Editing a minibinder against a Traorella protein

The surface this binder covers is a patch of hydrophobic side chains, many of them on strands, bordered by loops rich in charged and polar residues. It belongs to the polymerase/histidinol phosphatase N-terminal domain-containing protein from Traorella, and the sequence here may be one domain of it. The binder is a helical protein of 87 residues. All structures and changes in binding described here are predicted, not measured.

Target sequence: MFYDLHIHSALSPCASNDMTPNNIINMAGLLNLDVIAVCDHNSTEQQQALHEVALQRNMRLVYGIEVQTAEEVHVLCYFRQLAECQLFGQKIKDQLIPIRNDPHYFGHQYVMDQSDEIIKEEPLLLLNSVMYSIEQVCDLVHLHHGSMVLAHALDRHNSIITQLGFIPLQLKFDGIEVKNISEKQRLLASHPWITETVWLTNSDAHYLTDINEPVNSI

Starting binder: RLEEYKRKLRRALAGGDFEAALRTLQKMEEEFGLSDDELDEAIEKQYRLVRFVRMARRDGDDDASDEELDERMERLMMLNRKAKRMN

Predicted starting complex, target first:
């Protein structure tokens, strides 16, 4: 199964407004990807349209969200069921710091329907931390039968290594996202206790051309 | 050696084979001295791996619901602890 499980839609303010449900799923089809996930910052509201388009185009969709925890760490949260993802997303929204978005400064936060028509612009800034700690997010993800992956674990910004200095032994994460085998080797060298975790290499796409070619498999 | 038992446990759980799972848990306890709590954590970890992998793969589409997997996990933990009391 060739995958890209870390794509941002037009709901994410840092992503191109061309990252519409249809454009994303059509591009994934053209790239011959077998399964994708769209993980917008701190919101699951695009998942309804993505679900509908994925069914129409016979694309396997994992439902997702990229949460910024209170420690300013990004984690990817994945769900098999749309309903579980939406319930989780509401709990994340309830903990979002209520600062209004400034589209001129941060970008637009568009929710779309299955025809790529804008149906809502999210008024609260999604580029912020929620008040849940990483452990609270992990517990909540598991309560909703989801999986939590440490996003871009060695990145300069919003990675667990940059923000915490290490991966805590007691954290019950399910996977780790890395850019390449070299990053995986570095993490295992410094954390030899990590065994039997899922390793992902995703695009973190903010433009259609960023979406992974079908070279990573699960 | 422990990682081999964990892989065997995961295969048994993915197949719903409680007897193979219990045998593997017994060997893990005997060879590595794992406590009941450590065995429960291992069971939970392997079920989370089964759940994650089936999320991205077609294999689990016709399989047990999430609630059924929760029930299987809790039942296995209870059976493993109960088997120890009978010894």
């Amino acid at each position: 199964m060739f995958y890209d499980l870390h794509i941002h839609s037009a709901l994410s303010p840092c992503a191109s407004n061309d990252m519409t449900p249809n454009n994303i799923i059509n591009m994934a089809g053209l790239l011959n990807l077998d399964v994708i996930a769209v993980c917008d910052h701190n919101s699951t509201e695009q998942q309804q349209a993505l679900h509908e388009v994925a069914l129409q185009r016979n694309m396997r969709l994992v439902y997702g969200i990229e949460v910024q925890t209170a420690e300013e760490v990004h984690v990817l949260c994945y769900f098999r069921q749309l309903a579980e993802c939406q319930l989780f997303g509401q709990k994340i929204k309830d903990q979002l710091i209520p600062i209004r978005n400034d589209p001129h400064y941060f970008g637009h936060q568009y929710v779309m329907d299955q025809s790529d028509e804008i149906i809502k612009e999210e008024p609260l800034l999604l580029l912020n931390s929620v008040m849940y700690s990483i452990e609270q997010v992990c517990d909540l993800v598991h309560l909703h039968h989801g999986s939590m992956v440490l996003a871009h674990a060695l990145d300069r910004h919003n990675s667990i290594i940059t923000q915490l200095g290490f991966i805590p032994l007691q954290l019950k994460f399910d996977g780790i996202e890395v850019k390449n085998i070299s990053e995986k080797q570095r993490l295992l060298a410094s954390h030899p206790w990590i065994t039997e975790t899922v390793w992902l290499t995703n695009s973190d796409a903010h433009y259609l051309t960023d979406i992974n070619e079908p070279v990573n498999s699960i | 050696r422990l990682e081999e038992y964990k892989r065997k446990l995961r295969r048994a759980l993915a197949g719903g084979d409680f007897e193979a799972a219990l045998r593997t848990l017994q060997k893990m306890e005997e060879e590595f001295g794992l406590s009941d709590d450590e065995l429960d954590e291992a069971i939970e970890k392997q079920y989370r791996l089964v759940r994650f992998v089936r999320m991205a793969r077609r294999d689990g589409d016709d399989d047990a619901s999430d609630e059924e997997l929760d029930e299987r996990m809790e039942r296995l933990m209870m059976l493993n602890r109960k088997a120890k009391r009978m010894n």

Each design is made from the best one so far, called the parent, and compared with it. Edits are always in the binder, and target residues are identified as such.

1. Q: Is R10S/D70G an upgrade over the parent for binding? A: No, it's a predicted downgrade. D70, on helix 4, hydrogen-bonds to target H145, a bond that glycine loses. R10, on helix 1, only grazes target E196, and serine makes no lasting contact. Binder E3 also loses its hydrogen bond to target T195. The missing bonds may explain the decline, though the two edits cannot be separated. The starting binder remains the parent.

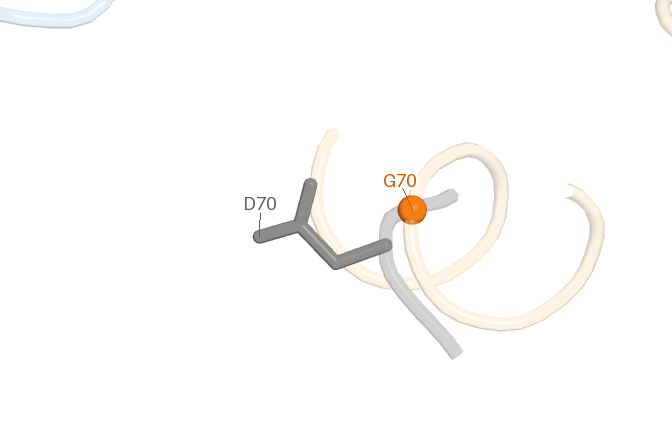
D70G, with the old binder laid onto the new pose and no target residue near enough to draw; close-ups show old side chains in gray, new ones in orange and target residues in blue. Each close-up shows one of several predicted models, with close polar atoms joined by dashes; only those that persist from model to model count as bonds in the text.

2. Q: Is F52Q/R57F predicted to strengthen or weaken binding? A: Predicted to weaken it greatly. In the parent, F52 on helix 3 rests against target Y78, S147, V149, D174 and V198, while the backbone of R57 hydrogen-bonds to target R60. The variant cannot be placed reliably on the target, so its contacts are unknown. Polar glutamine probably suits that largely hydrophobic site poorly, although R57F may contribute.

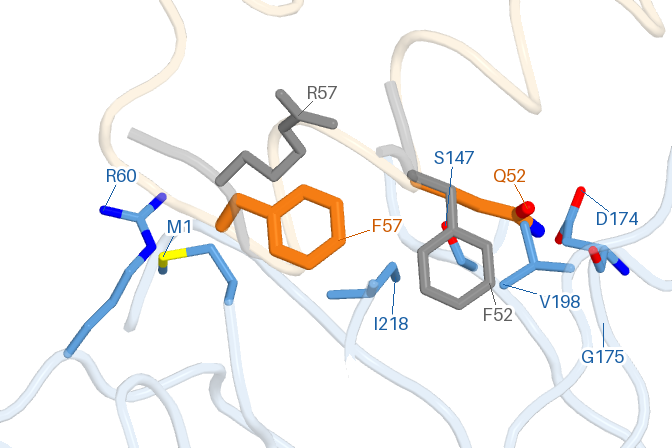
F52Q/R57F laid onto the parent's pose, with target M1, R60, S147, D174, V198 and I218.

3. Q: Is E3Y/F52G a gain or a loss for binding? A: A large loss, by the prediction. E3, on helix 1, touches and hydrogen-bonds to target T195 in the parent, and tyrosine puts a bulky ring there. Glycine removes the F52 side chain altogether, presumably leaving a gap over target Y78, V149 and V198. No dependable bound arrangement emerges, and either edit could share the blame.

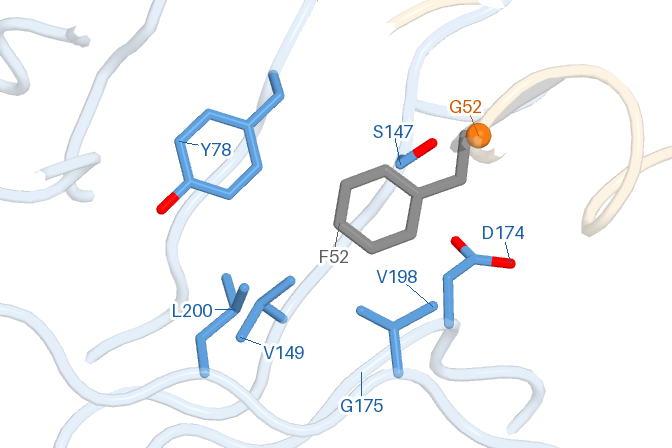
F52G laid onto the parent's pose, with target Y78, S147, V149, D174 and V198.

4. Q: Does R48G/L49V compromise binding? A: Yes, predicted binding is severely compromised. On helix 3 of the parent, R48 lies against target H142 and forms a salt bridge with target D174, while L49 leans on target E196. How the variant would sit is uncertain. Glycine cannot supply the salt bridge, valine has less reach than leucine, and both favor a helix less, so contacts and helix stability may suffer together.

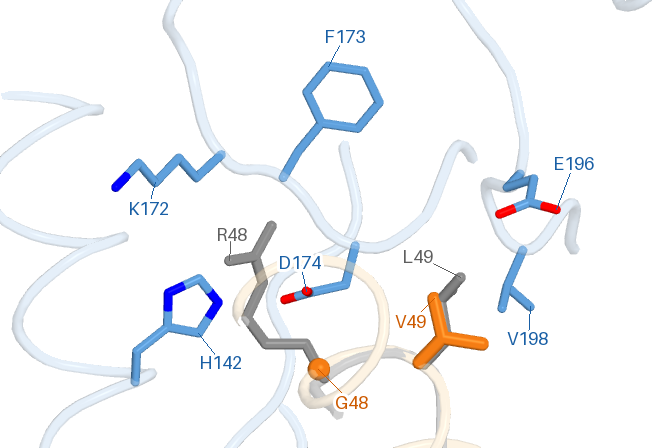
R48G/L49V laid onto the parent's pose, with target H142, K172, F173, D174, E196 and V198.

5. Q: Is A56I/R58G an upgrade over the parent? A: Yes, it's a predicted upgrade. Near the end of helix 3, A56 touches target I218. Isoleucine keeps that contact, reaches target L5 and makes a backbone hydrogen bond to target R60. In the following loop, glycine removes the positive charge that R58 holds near that same arginine. Binder R57 gains a hydrogen bond to the backbone of target I218, while binder R54 loses its backbone bond to target R60. Fuller hydrophobic packing and less repulsion are both plausible causes. This design becomes the parent.

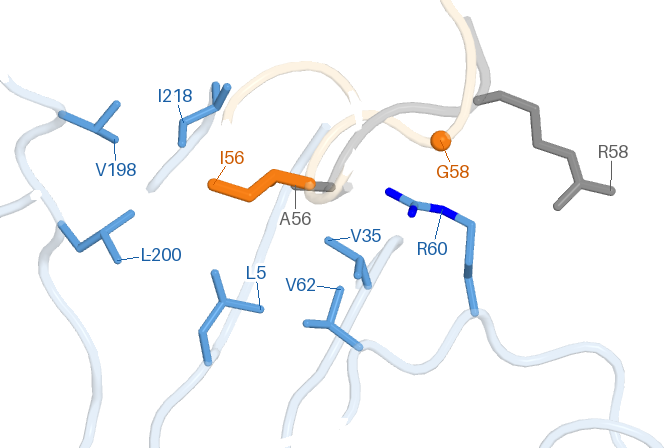
A56I/R58G with target L5, V35, R60, V62, V198, L200 and I218.

6. Q: Is E44Q/F52K expected to strengthen or weaken binding? A: Expected to weaken it sharply. E44, on helix 3, forms a salt bridge with target K172 that neutral glutamine cannot reproduce. Lysine at 52 puts a charge where the ring meets target Y78, V149 and V198. Burying that charge is probably costly even with target D174 nearby, but there is no trustworthy model of the complex to confirm it.

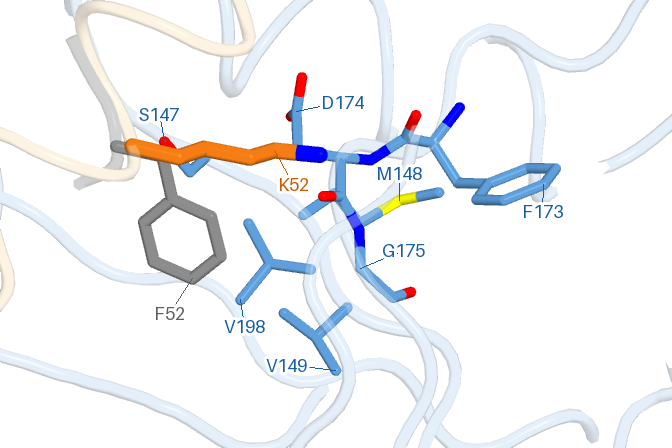
F52K laid onto the parent's pose, with target S147, M148, V149, F173, D174 and V198.

7. Q: Would you call E4K/K6L a gain or a loss? A: Seemingly neither; predicted binding is a wash. Both edits lie on helix 1. Position 4 makes no stable target contact with either side chain, and leucine at 6 rests on target E196 as lysine does. Hydrogen bonds from binder E3 to target T195 and from binder K45 to the backbone of target F173 disappear, suggesting that they are dispensable here. The edits are not kept.

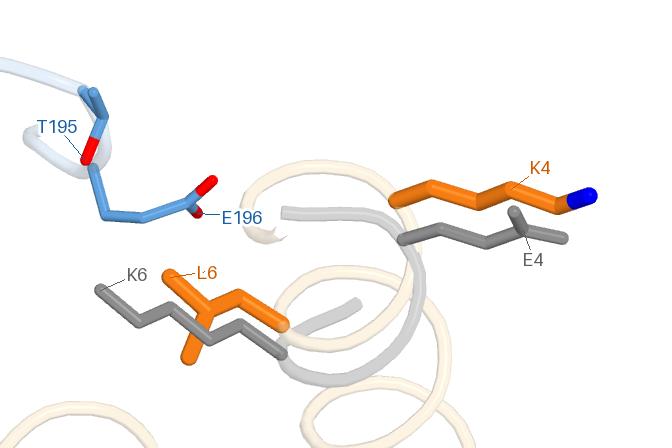
E4K/K6L with target T195 and E196.

8. Q: Does L49F/M55R compromise binding? A: Yes, modelled binding is badly compromised. M55, on helix 3, nestles against target V62, Y78, F79 and R80, and its backbone bonds to target R60. Arginine stays against target R80 but gives up the rest, instead touching target G146 and hydrogen-bonding to target S147 and the backbone of target H145. Phenylalanine at 49 keeps contact with target T197 and trades target E196 for V198. New polar contacts, including a salt bridge from binder D66 to target R80, apparently fail to repay the lost hydrophobic packing, though L49F may also cost something.

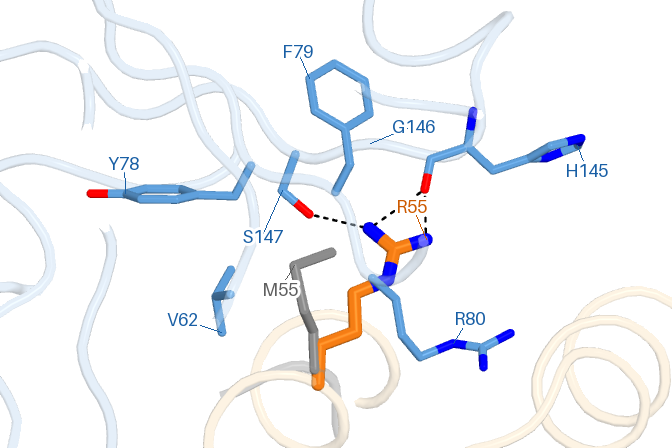
M55R with target V62, Y78, F79, R80, H145, G146 and S147.

9. Q: Is Q46L/F52K an upgrade for binding? A: No, it's a steep predicted downgrade. Q46, on helix 3, hydrogen-bonds to target E196, which a leucine side chain cannot do. The variant's position on the target is unresolved. Since F52K fares as badly here as with a different partner in design 6, replacing the ring with a charge is the likelier cause.

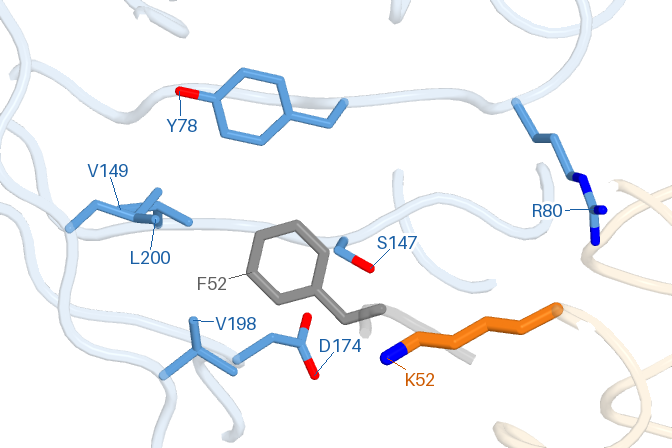
F52K laid onto the parent's pose, with target Y78, R80, S147, V149, D174 and V198.

10. Q: Is R1G/F18E predicted to strengthen or weaken binding? A: Predicted to strengthen it. Position 1 is at the binder's N-terminus and position 18 is on helix 2. Neither keeps up any contact with the target before or after, so the contacts don't explain the result. Both edits make the binder more negative, but whether that matters is unknown. The pair is carried forward in the new parent.

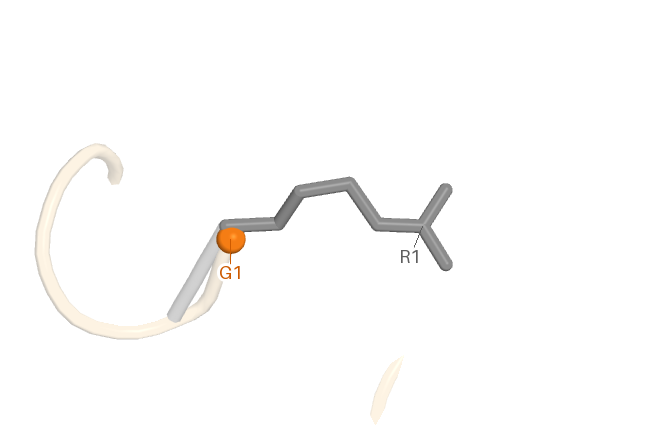
R1G, with no target residue near enough to draw.

11. Q: Is M55K/R57N a gain or a loss for binding? A: A heavy computed loss. In the parent, R57 lies against target M1 and I218 and hydrogen-bonds to the latter's backbone, contacts that the shorter asparagine may not reach. Lysine at 55 brings a charge to the site formed by target V62, Y78 and F79, beside the target's positive R80. The variant's binding mode is unclear, but the parallel with design 8 suggests that this site disfavors a positive side chain.

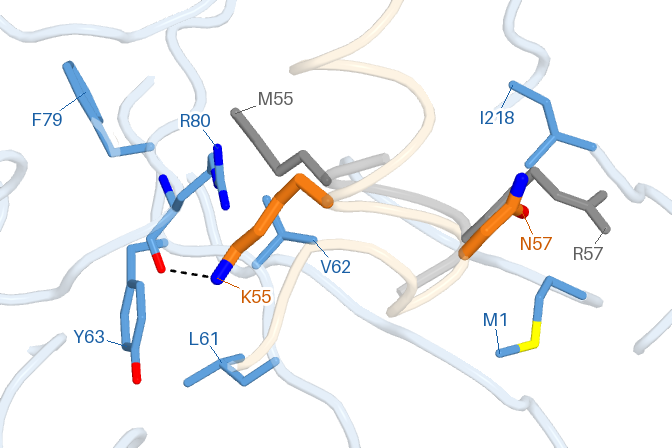
M55K/R57N with target M1, V62, F79, R80 and I218.

12. Q: Does E3K/I56E compromise binding? A: Yes, predicted binding falls a long way. E3K reverses a charge beside target T195 and E196, which might even ease repulsion from the latter. I56E puts a carboxylate where isoleucine meets target L5 and I218, whose side chains cannot balance a charge. That makes I56E the stronger suspect, although it is not tested alone and the variant has no convincing placement.

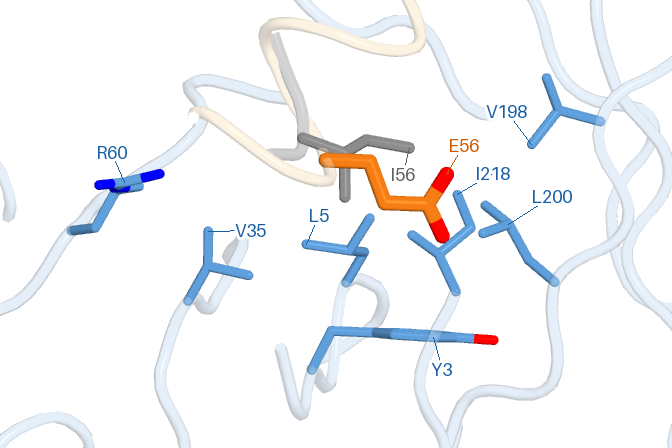
I56E with target Y3, L5, V35, R60, V198, L200 and I218.

13. Q: Is F52K/I56A an upgrade over the parent? A: No, it's computed to be a major downgrade, with no well-defined complex. Alanine at 56 undoes the extension that reaches target L5. The starting binder docks with alanine there, however, so lysine in place of the F52 ring probably does most of the damage.

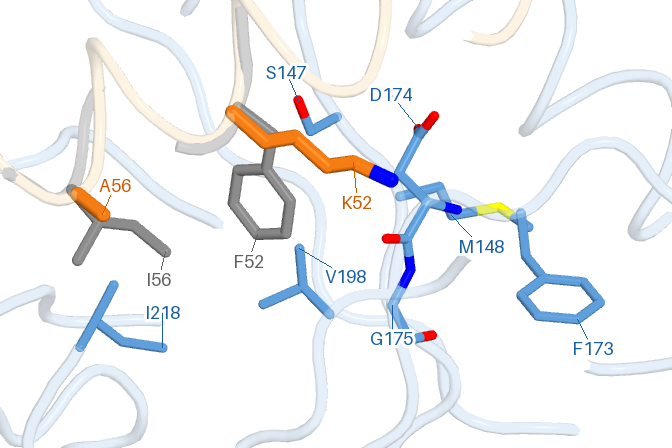
F52K/I56A laid onto the parent's pose, with target S147, F173, D174, V198 and I218.

14. Q: Is L13I/F52L predicted to strengthen or weaken binding? A: Neither; predicted binding stays about the same. Position 13, on helix 1, has no persistent target contact in either form. Leucine at 52 retains target S147, D174 and V198 but loses target Y78 and V149. Binder R48 gains hydrogen bonds to the target backbone at K172 and F173, while binder K45 and R57 lose theirs to target F173 and I218, respectively. Hydrophobic bulk at 52 seems to matter more than aromaticity, though the R48 bonds may compensate. The parent stays.

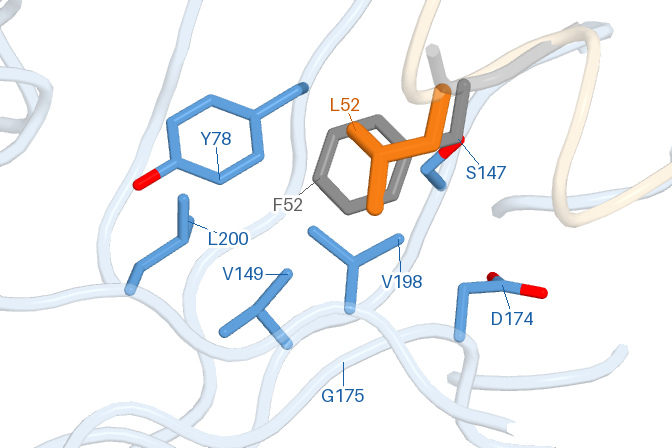
F52L with target Y78, S147, V149, D174, V198 and L200.

15. Q: Would you call G58V/D70P a gain or a loss? A: A loss, as modelled. In the loop, G58 only brushes target R60, whereas V58 makes backbone hydrogen bonds to target R60 and R80. Binder D63 also gains a salt bridge to target R80. On helix 4, however, proline loses the hydrogen bond from D70 to target H145, and binder D66 stops touching that histidine. Proline may distort the helix too. Together with design 1, this points to a role for D70 without isolating it. Neither edit is kept.

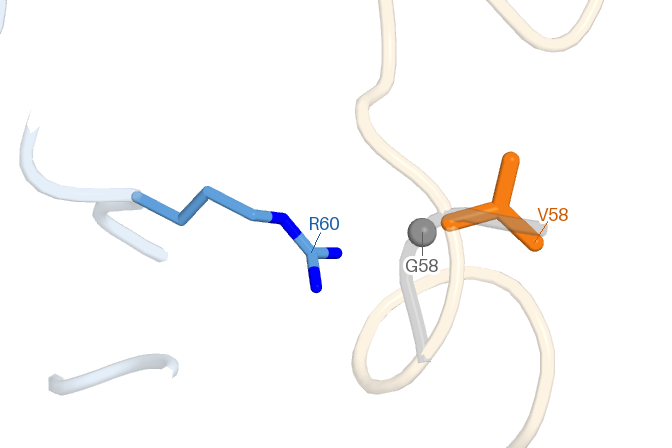
G58V with target R60.

The best overall is design 10, which carries R1G/F18E/A56I/R58G. It is predicted to bind far better than the starting binder, and its interface is modelled with confidence.

Final sequence: GLEEYKRKLRRALAGGDEEAALRTLQKMEEEFGLSDDELDEAIEKQYRLVRFVRMIRGDGDDDASDEELDERMERLMMLNRKAKRMN

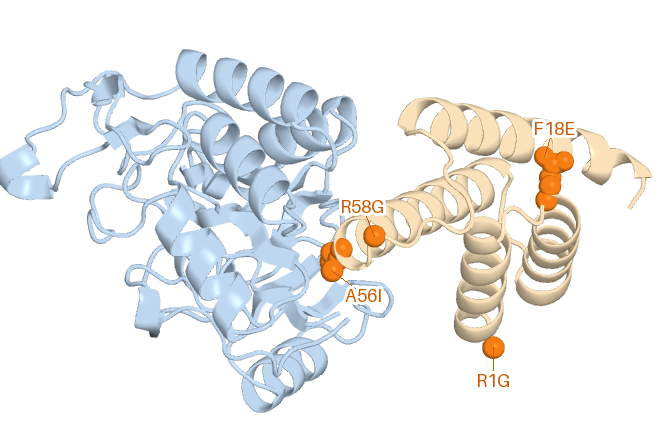
The whole final complex, with the target in pale blue, the binder in pale orange and side chains that differ from the start as orange spheres.

For this target, the predictions favor an interface carried by helix 3, with hydrophobic side chains at binder positions 52, 55 and 56. Phenylalanine or leucine suits position 52, over target S147, D174 and V198. Methionine suits 55, against target V62, Y78 and F79. Isoleucine at 56 reaches target L5 and I218, and is favored together with glycine at 58, near target R60.

Around that center, the favored design keeps complementary polar partners: binder E44 with target K172, binder Q46 with target E196, binder R48 with target D174, binder R57 with the backbone of target I218, and binder D70 with target H145. Their individual worth is inferred, since each is edited only alongside another position. R1G/F18E helps for reasons the interface does not reveal. The predictions argue against lysine, glutamine or glycine at 52, a positive charge at 55, a negative charge at 56, the pair R48G/L49V, and glycine or proline at 70. They also suggest that extra hydrogen bonds are a poor trade for hydrophobic packing at position 55.